The starting design is an 86-residue minibinder that lays two of its helices against a LuxR-family two-component transcriptional regulator from Nocardiopsis.

Target sequence: MDNPGFPRPHTPEVSHEKGTGPLITRVLIIGDQDVVRLGLCTAFEATQDIKVVGTTGDLRVAVARARQLRPDVAVVDMAALGERGNEVVRELSELDDPRVRVLALAVPSDRDNLVSCLRAGACGYILTGSDMSVITDAVRSLREGHTVLDPAVVGTVVEEFVRYEAAVCVGADDPDSCWKEQFTDREKDVVALVATGASNAEIAGVLGLSETTIKSHVSSVLAKRGLRNRVQLVVWAFRSGLVPVRGRDAVL

Starting binder sequence: DDDDDDDDEDEEIARIMSIIADTLIEQLEKGAISPEEAAGYVELMKLFRNFLEDLEDDGDDDDDEYEEAKDKINLFFELYDEFEAQ

Backbone model:
Amino acid sequence: MDNPGFPRPHTPEVSHEKGTGPLITRVLIIGDQDVVRLGLCTAFEATQDIKVVGTTGDLRVAVARARQLRPDVAVVDMAALGERGNEVVRELSELDDPRVRVLALAVPSDRDNLVSCLRAGACGYILTGSDMSVITDAVRSLREGHTVLDPAVVGTVVEEFVRYEAAVCVGADDPDSCWKEQFTDREKDVVALVATGASNAEIAGVLGLSETTIKSHVSSVLAKRGLRNRVQLVVWAFRSGLVPVRGRDAVL
Amino acid sequence: DDDDDDDDEDEEIARIMSIIADTLIEQLEKGAISPEEAAGYVELMKLFRNFLEDLEDDGDDDDDEYEEAKDKINLFFELYDEFEAQ
């Protein structure tokens, strides 16, 4: 049983470029808030399996420090950094020798950058106000190759993801225009069912067609509207008034 | 020009879907969310599955990101169905 926050005896460590058996996670802490960096240092140093190999408050040198220190995980305090934080996340995530897993820490007011941070390559995203045990566990999970998303932001990620996909939907500027004339009657039936969340197999069953035929109709509809994927099609269908809005469907 | 944007975006989308699914799976396994709360995400997971199904039709069946996302979405449904059966 892990007992986070309870100090463990430390064994003096002689540094090696490869872990020859010990499971020591090497962490670089990046962020411009001294109190946050100190708190993270204190929490990590209280463990026996996480070692802080460096800290920096200067984003301009963060990537160079990562190359020099070769951490397993970079913990980036995103608070008040905005787009500059996403740039650092992207550059860190692009390092390929050695690979660095990025854990982003953010405050709730940073929600506007959440999806951008994940798209930049962050492997984990945790709210700064979380217990330190949650943060240390996230570092361990990232070291093992897993991803971590704070459960409190899942709904926000979903909403921002849908909104992002909707923002790239070209041609939704006049929903009453001539879009109904662009689609065949069969394509309209398919779009309506796609918007309900039905799979191609389910649509094929309802319409008495093969799955291959349904896939062709979906592809044709996507091409006619300039839509890139099924998520965009669903969002477009709701915004165009093709499918009535109901309960949770209103989020779309 | 379709050269370097569409495939990269689909992989990023699949990775985000995988992260969301992984988080929901963990919360369900820990009992940190109830099956009723998880039910609110069932429609989202269906949308993700359908998105990935469309990519298989395009012949991009060898991408590790797509397969990882599919596996996690399927695991979410298996866990959810087990909780519903109780």
């Amino acid at each position: 049983m892990d007992n986070p926050g309870f100090p463990r005896p430390h064994t003096p460590e002689v540094s090696h470029e490869k872990g020859t058996g010990p499971l020591i996670t090497r962490v670089l802490i990046i962020g411009d808030q001294d109190v946050v960096r100190l708190g993270l240092c204190t929490a990590f140093e209280a463990t026996q399996d996480i070692k802080v190999v460096g800290t920096t408050g200067d984003l301009r040198v963060a990537v160079a420090r990562a190359r020099q220190l070769r951490p397993d995980v970079a913990v980036v305090d995103m608070a008040a950094l905005g787009e500059r934080g996403n740039e650092v996340v992207r550059e860190l995530s692009e390092l390929d020798d050695p690979r660095v897993r990025v854990l982003a820490l953010a405050v709730p007011s940073d929600r506007d950058n959440l999806v951008s941070c994940l798209r930049a390559g962050a492997c984990g995203y945790i709210l700064t106000g979380s217990d330190m045990s949650v943060i240390t566990d996230a570092v361990r999970s990232l070291r093992e190759g897993h991803t971590v998303l704070d459960p409190a932001v899942v709904g926000t990620v979903v909403e921002e993801f849908v909104r992002y996909e909707a923002a790239v939907c070209v041609g939704a500027d006049d929903p009453d225009s001539c879009w109904k004339e662009q689609f065949t009657d069969r394509e309209k039936d398919v779009v309506a069912l796609v918007a309900t969340g039905a799979s191609n197999a389910e649509i094929a069953g309802v319409l008495g067609l093969s799955e291959t035929t349904i896939k062709s109709h979906v592809s044709s509809v996507l091409a006619k509207r300039g839509l890139r994927n099924r998520v965009q099609l669903v969002v477009w269908a709701f915004r165009s008034g093709l499918v009535p809005v109901r309960g949770r469907d209103a989020v779309l | 020009d379709d050269d370097d944007d569409d495939d990269d975006e689909d992989e990023e989308i699949a990775r985000i879907m995988s992260i969301i699914a992984d988080t929901l799976i963990e919360q369900l396994e820990k009992g940190a969310i109830s099956p009723e709360e998880a039910a609110g995400y069932v429609e989202l997971m269906k949308l993700f599955r359908n998105f990935l199904e469309d990519l298989e039709d395009d012949g991009d069946d060898d991408d590790d990101e797509y397969e990882e996302a599919k596996d996690k979405i399927n695991l979410f449904f298996e866990l959810y169905d087990e909780f519903e059966a109780q």

On the binder's first helix, Ile13, Ile16, Ile19 and Ile20 cover a hydrophobic patch formed by target Leu118, Leu149, Val157 and Phe161, while nearby acidic residues pair with target Arg119 and Arg228. The second helix sets Leu47 and Phe51 against target Val231, and Asp54 against target Arg230.

All structures and binding effects here are model predictions, and none is an experimental finding. Every replacement is made in the binder, on the best design so far, called the reference.

Q: Does Glu12 to Ile make this a weaker binder?

A: No, it is predicted to be a much stronger one. Glu12 forms a salt bridge with target Arg119, whereas Ile packs against that residue, and binder Arg15 gains a hydrogen bond to its backbone. Arginine has a hydrocarbon stem, and covering it may be worth more than an exposed charge pair. This design becomes the reference.

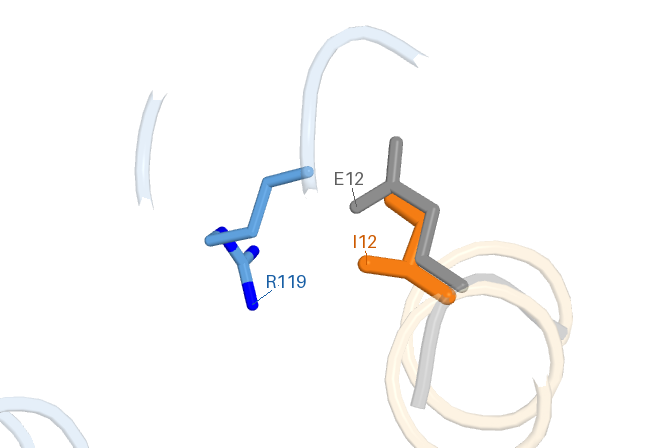
Glu12 to Ile beside target Arg119, with the old side chain gray, the new one orange and the target's residues blue. In every panel, a dashed line is a polar contact in that particular model; a bond that most other predictions lack is treated as absent in the text.

Q: Would a design with Lys46 to Leu and Asp54 to Gln bind less well than the reference?

A: Yes, far less well in the prediction, and it has no reliable pose. In the reference, Lys46 only grazes target Gly197, but Asp54 hydrogen-bonds to target Asn200 and pairs with target Arg230. Losing that negative charge is a plausible cause, although the replacements cannot be separated. Neither is kept.

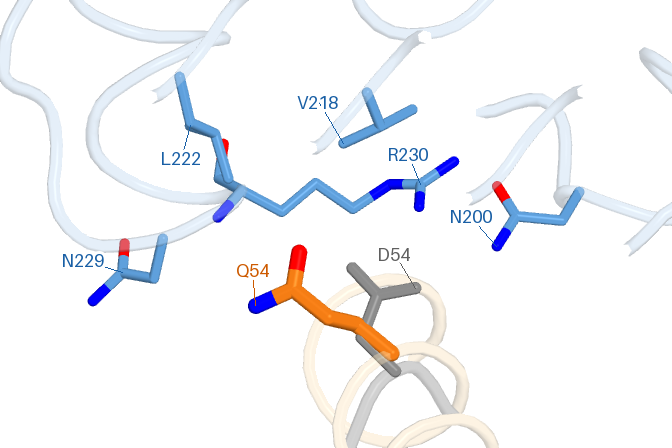
Asp54 to Gln, laid onto the earlier pose, near target Asn200, Asn229 and Arg230.

Q: How would you describe the impact of Ile13 to His with Glu82 to Leu?

A: Strongly negative, by prediction, so the reference stays. His retains Ile13's contact with target Phe161, reaches target Val231 and hydrogen-bonds to target Glu165. Yet the pose shifts, and binder Leu47 and Asn50 lose contacts. A polar ring may fit this hydrophobic spot poorly. Position 82 has no steady target contact, but could still affect the binder itself.

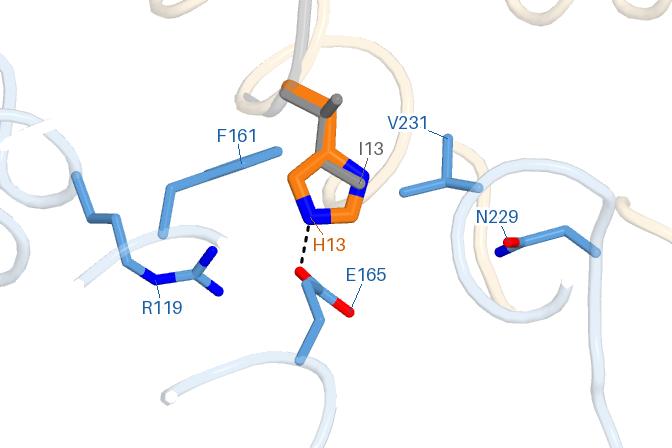
Ile13 to His among target Phe161, Glu165 and Val231.

Q: Would ordering Leu24 to Gln with Asp57 to Glu give me a better binder?

A: No, a much worse one is expected, and both are dropped. Position 24 only brushes target Val154 either way. Asp57 forms a salt bridge with target Lys215, which the longer Glu loses as the pose shifts. That loss may matter, or polar Gln may disturb the binder's own packing.

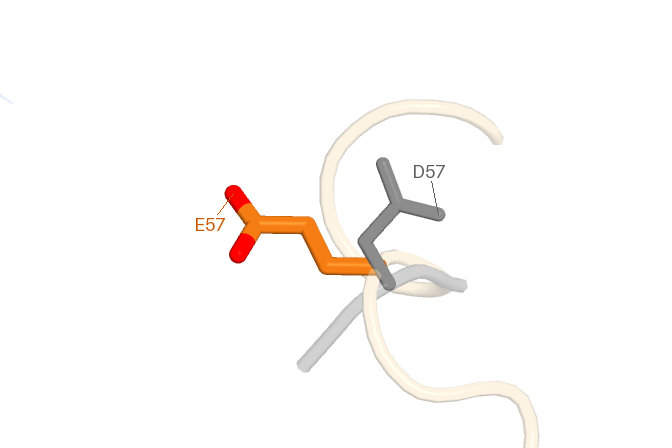
Asp57 to Glu, with the old binder laid onto the new pose and no target residue close enough to draw.

Q: Is Arg15 to Gln with Glu82 to Asp affinity-enhancing, affinity-reducing or affinity-neutral?

A: Affinity-reducing, as modelled, so neither carries forward. Arg15 hydrogen-bonds to the backbone of target Leu118, Arg119 and Ala122, while Gln makes no lasting contact. Arginine's long reach and several donors suit exposed backbone carbonyls. With position 82 still off the interface, Arg15 is the likelier explanation.

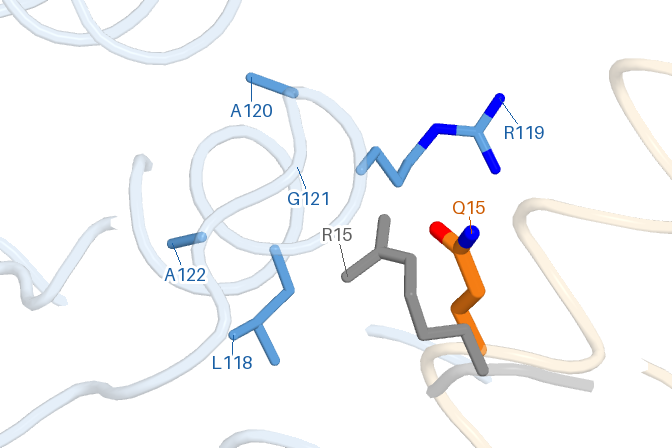
Arg15 to Gln beside target Leu118, Arg119, Gly121 and Ala122.

Q: Do Asp54 to Asn and Glu82 to Ala weaken the binder?

A: Yes, it is predicted to be far weaker, with no dependable pose, and both are discarded. Asn has nearly the shape of Asp but cannot form its salt bridge with target Arg230. Together with the Gln design, this suggests that the charge matters, though each design includes another replacement.

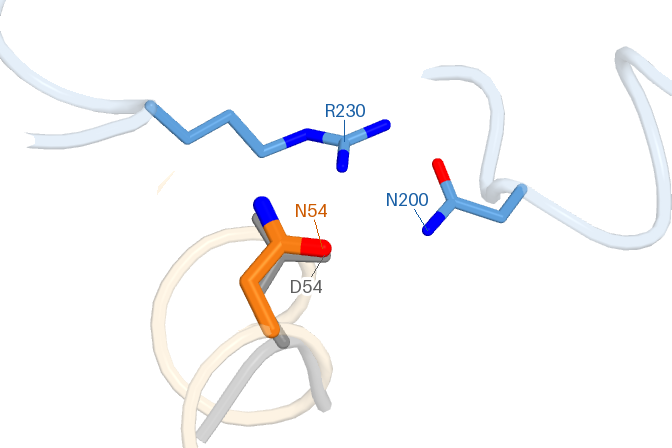
Asp54 to Asn, laid onto the earlier pose, beside target Asn200 and Arg230.

Q: Would a design with Ile19 to Met and Glu26 to Thr bind less well than the reference?

A: No, it is predicted to bind better, and it becomes the reference with both replacements. Ile19 rests on target Thr147 and Leu149. Met keeps these and also reaches target Leu118 and Cys123, so its longer, flexible chain plausibly fills the patch more fully. Position 26 has no steady contact before or after, though its contribution cannot be excluded.

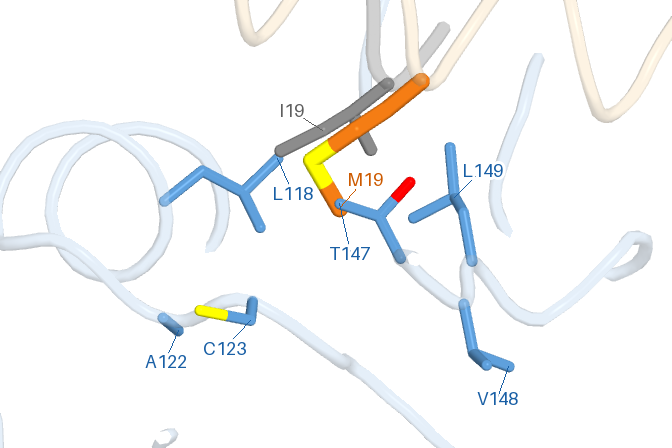
Ile19 to Met among target Leu118, Cys123, Thr147 and Leu149.

Q: What impact would Asp10 to Glu have on binding?

A: A negative one, the prediction says, so Asp stays. Asp10 just grazes target Asn229, and Glu makes no steady contact. Elsewhere, binder Met17 gains packing while Glu9, Ile20 and Thr23 lose some. The local contacts do not explain the result well.

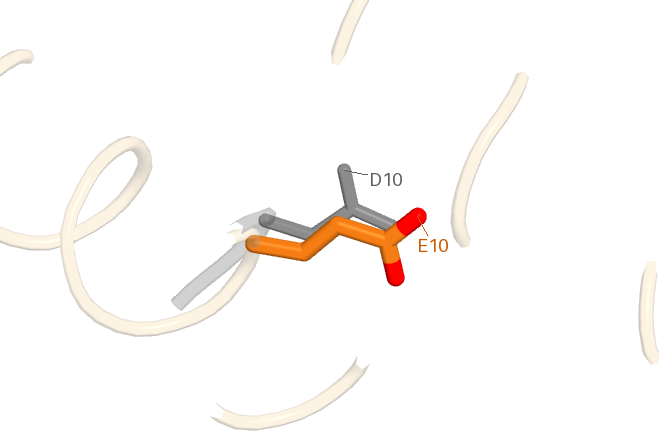
Asp10 to Glu, with the old binder laid onto the new pose and no target residue near enough to show.

Q: Would ordering Gly40 to Val with Leu47 to Arg get me a better binder?

A: No, a worse one is predicted, and the reference stands. Leu47 sits on target Val231 and Val234, whereas Arg pairs with target Glu165 in a shifted pose. Position 40 goes from skimming target Val251 to touching target Val231. The new salt bridge may not repay the lost hydrophobic fit, or the added bulk at 40 may displace the helix.

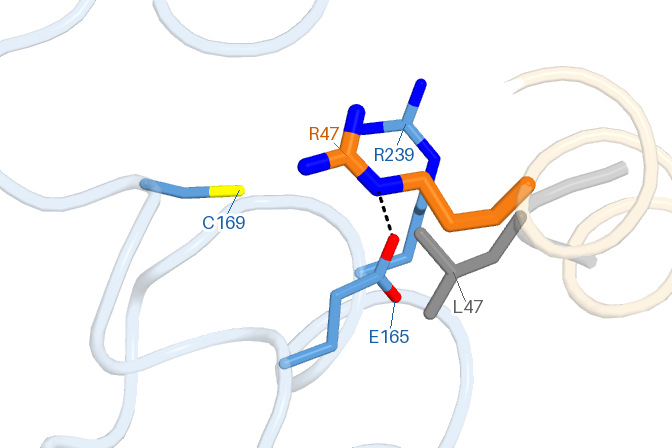
Leu47 to Arg, with the old binder laid onto the new pose, near target Glu165, Cys169 and Arg239.

Q: How would you categorise Thr23 to Gly with Glu43 to Lys: enhancing, reducing or neutral for affinity?

A: Strongly affinity-enhancing, as computed, and this design is the new reference. Glu43 lies at the edge of contact with target Thr196 and Asp249. Lys packs against the former and makes a salt bridge with the latter, turning possible repulsion into attraction.

Gly23 gives up Thr's packing on target Pro151 and Val154, but may let the helix settle closer, since binder Arg15, Ile16 and Ser18 all gain contacts. Either replacement could be responsible. Binder Asp54 loses its hydrogen bond to target Asn200, suggesting that this bond is dispensable.

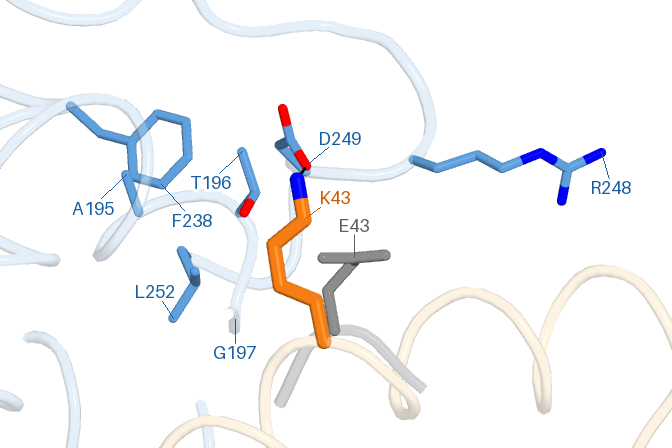
Glu43 to Lys near target Thr196, Arg248 and Asp249.

Q: Does Arg15 to Gln, on its own, make this a weaker binder?

A: Yes, weaker in the prediction, so Arg remains. Gln keeps the hydrogen bond to the backbone of target Ala122 and touches target Cys123 and Thr147, but loses the bond to target Leu118 and the packing on target Gly121. Binder Glu68 and Lys72 also lose contacts with target Thr147. This isolates the replacement and supports the idea that arginine's reach is useful here.

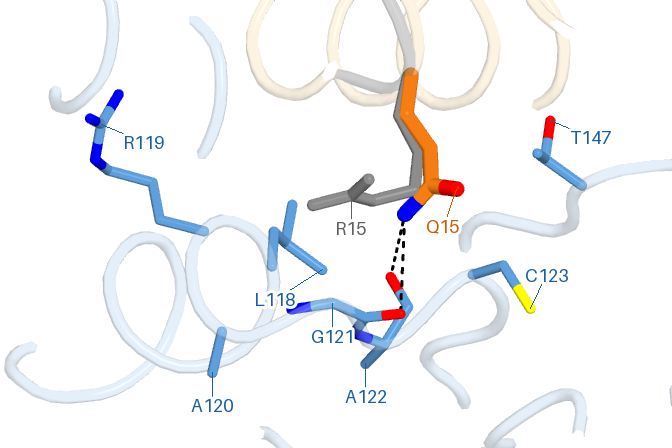
Arg15 to Gln near target Leu118, Ala122, Cys123 and Thr147.

Q: Would a design with Lys43 to Gln and Asp64 to Glu bind less well than the reference?

A: No, it is expected to bind about as well, and the reference is unchanged. Gln trades the salt bridge with target Asp249 for a hydrogen bond to the backbone of target Thr196. Asp64 hardly meets target Arg99, while Glu pairs with both target Arg99 and Arg101. The effects may cancel, or both may be small.

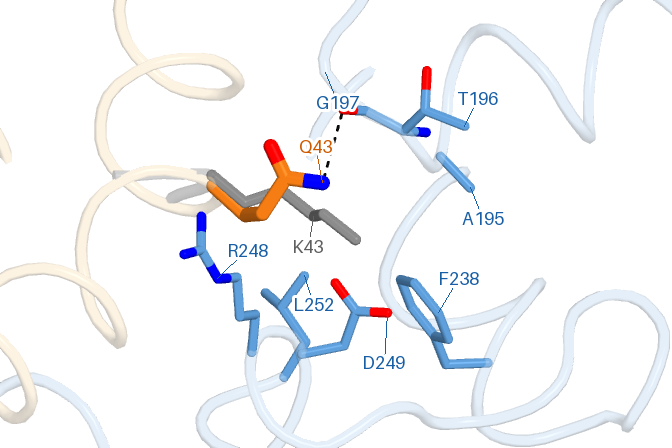
Lys43 to Gln near target Thr196, Gly197 and Asp249.

Q: How would you describe the impact of Leu44 to Gln?

A: Most likely negative, going by the prediction, so Leu is retained. Leu44 packs against target Val158. Gln only skims that residue and target Arg248, Val251 and Leu252, and binder Tyr41 loses its contact with target Val251. A polar amide seems ill suited to these largely hydrophobic surroundings.

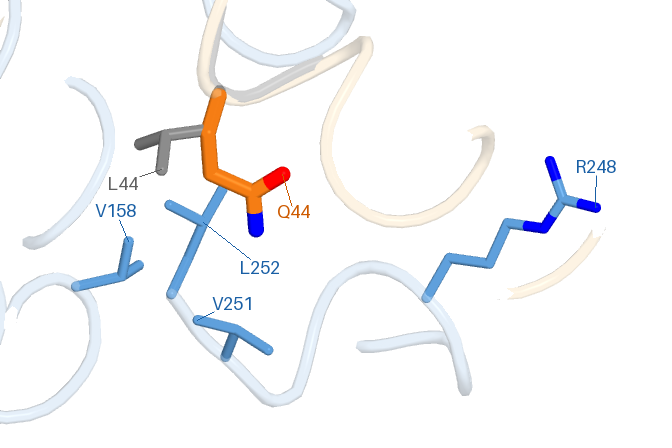
Leu44 to Gln among target Val158, Arg248, Val251 and Leu252.

Q: Would ordering Ile13 to Met with Asp22 to Asn give me a better binder?

A: No, an equivalent one is predicted, and neither is adopted. Met keeps the contact with target Phe161 and adds target Val231. Asp22 touches target Val148 and bonds to the backbone of target Leu149, while Asn bonds to target Thr147 instead, and binder Ser18 and Glu68 lose contacts there. Compared with the His design, this hints that position 13 tolerates a new shape if it stays hydrophobic.

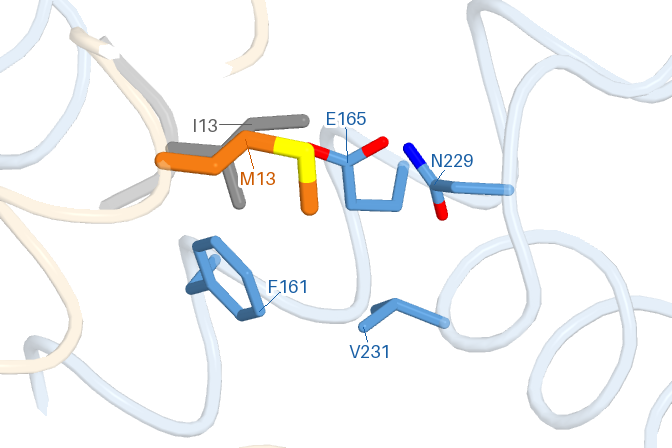
Ile13 to Met near target Phe161, Glu165 and Val231.

Q: Is Lys43 to Gln with Lys46 to Arg affinity-enhancing, affinity-reducing or affinity-neutral?

A: Affinity-neutral in the model, so both lysines stay. Gln43 loses the salt bridge with target Asp249. Arg46 keeps Lys's packing on target Gly197, adds a hydrogen bond to its backbone and pairs with target Glu202. Compensation is possible, but two neutral designs with Gln43 suggest that a positive charge there is not essential.

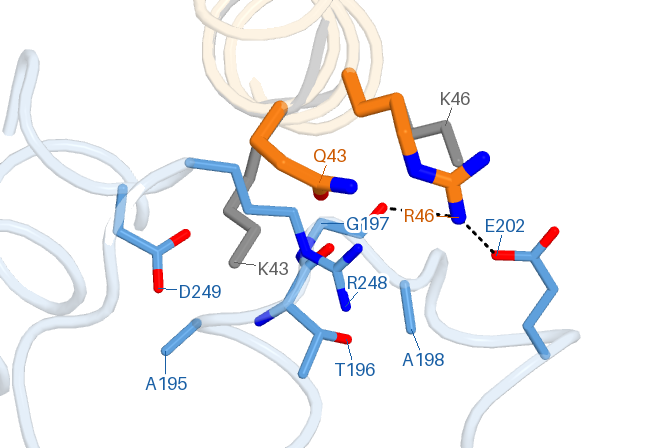
Lys43 to Gln and Lys46 to Arg near target Thr196, Gly197, Glu202 and Asp249.

Q: Does Asp6 to Gln weaken the binder?

A: No, predicted binding is essentially unchanged, and the reference keeps Asp. Its salt bridge with target Arg228 gives way to a glancing contact. A charge pair near the binder's end is probably exposed to water and contributes little.

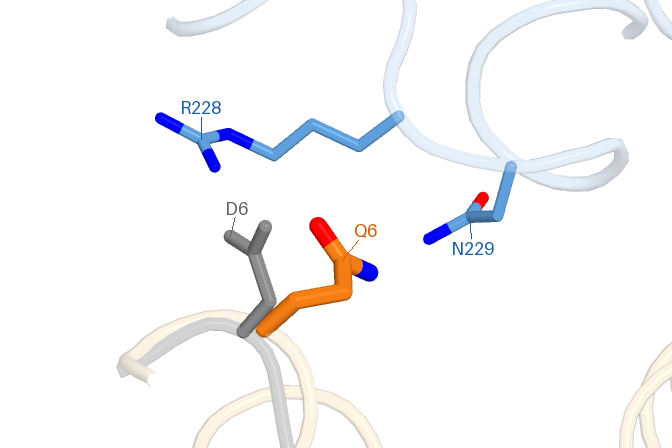
Asp6 to Gln beside target Arg228 and Asn229.

Q: Would the Leu47 to Phe design bind less well than the reference?

A: No, about as well by prediction, and Leu stays. Leu47 contacts target Arg230, Val231 and Val234. Phe keeps target Val234 and exchanges the others for target Ala195, Gly197 and Leu252. The site appears to accept a larger hydrophobic group without rewarding it.

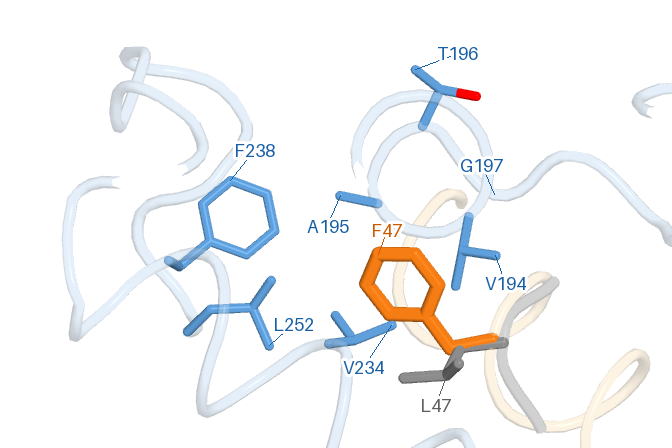
Leu47 to Phe among target Ala195, Gly197, Val234 and Leu252.

The best design overall carries Glu12 to Ile, Ile19 to Met, Thr23 to Gly, Glu26 to Thr and Glu43 to Lys. It is predicted to bind far better than the starting design, with a confidently modelled interface.

Final binder sequence: DDDDDDDDEDEIIARIMSMIADGLITQLEKGAISPEEAAGYVKLMKLFRNFLEDLEDDGDDDDDEYEEAKDKINLFFELYDEFEAQ

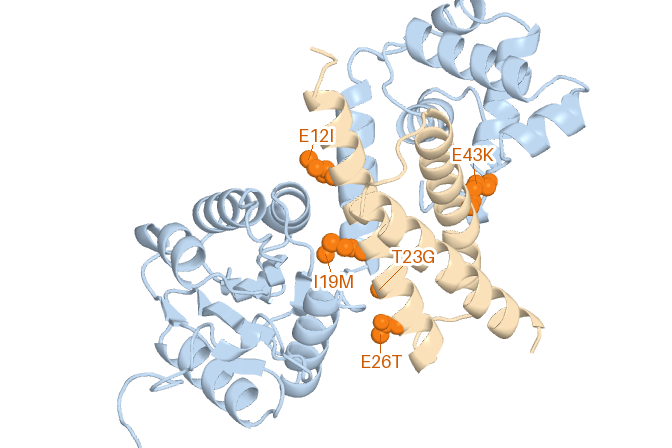
The final complex, with the target pale blue, the binder pale orange and the side chains that differ from the start as orange spheres.

The predictions favor hydrophobic coverage from both contacting helices. On the first, that means Ile12 against target Arg119, Ile or Met at 13 against target Phe161, and Ile16 and Met19 over the patch around target Leu118 and Leu149. On the second, it means Leu44 on target Val158 and Leu or Phe at 47 on target Val234.

Among polar contacts, they favor Arg15 reaching the backbone of target Leu118 and Ala122, and probably Asp54 facing target Arg230. Gly23 and Lys43 are favored as a pair, with Gln apparently tolerated at 43.

They disfavor Gln at 15 or 44 and Glu at 10. Less certainly, because these come with other replacements, they disfavor polar or charged groups at 13, 24 and 47, an uncharged residue at 54 and a longer acid at 57. Extra salt bridges at the rim bring no clear predicted gain in themselves, so the hydrophobic fit and the backbone bonds of Arg15 are the features to preserve first.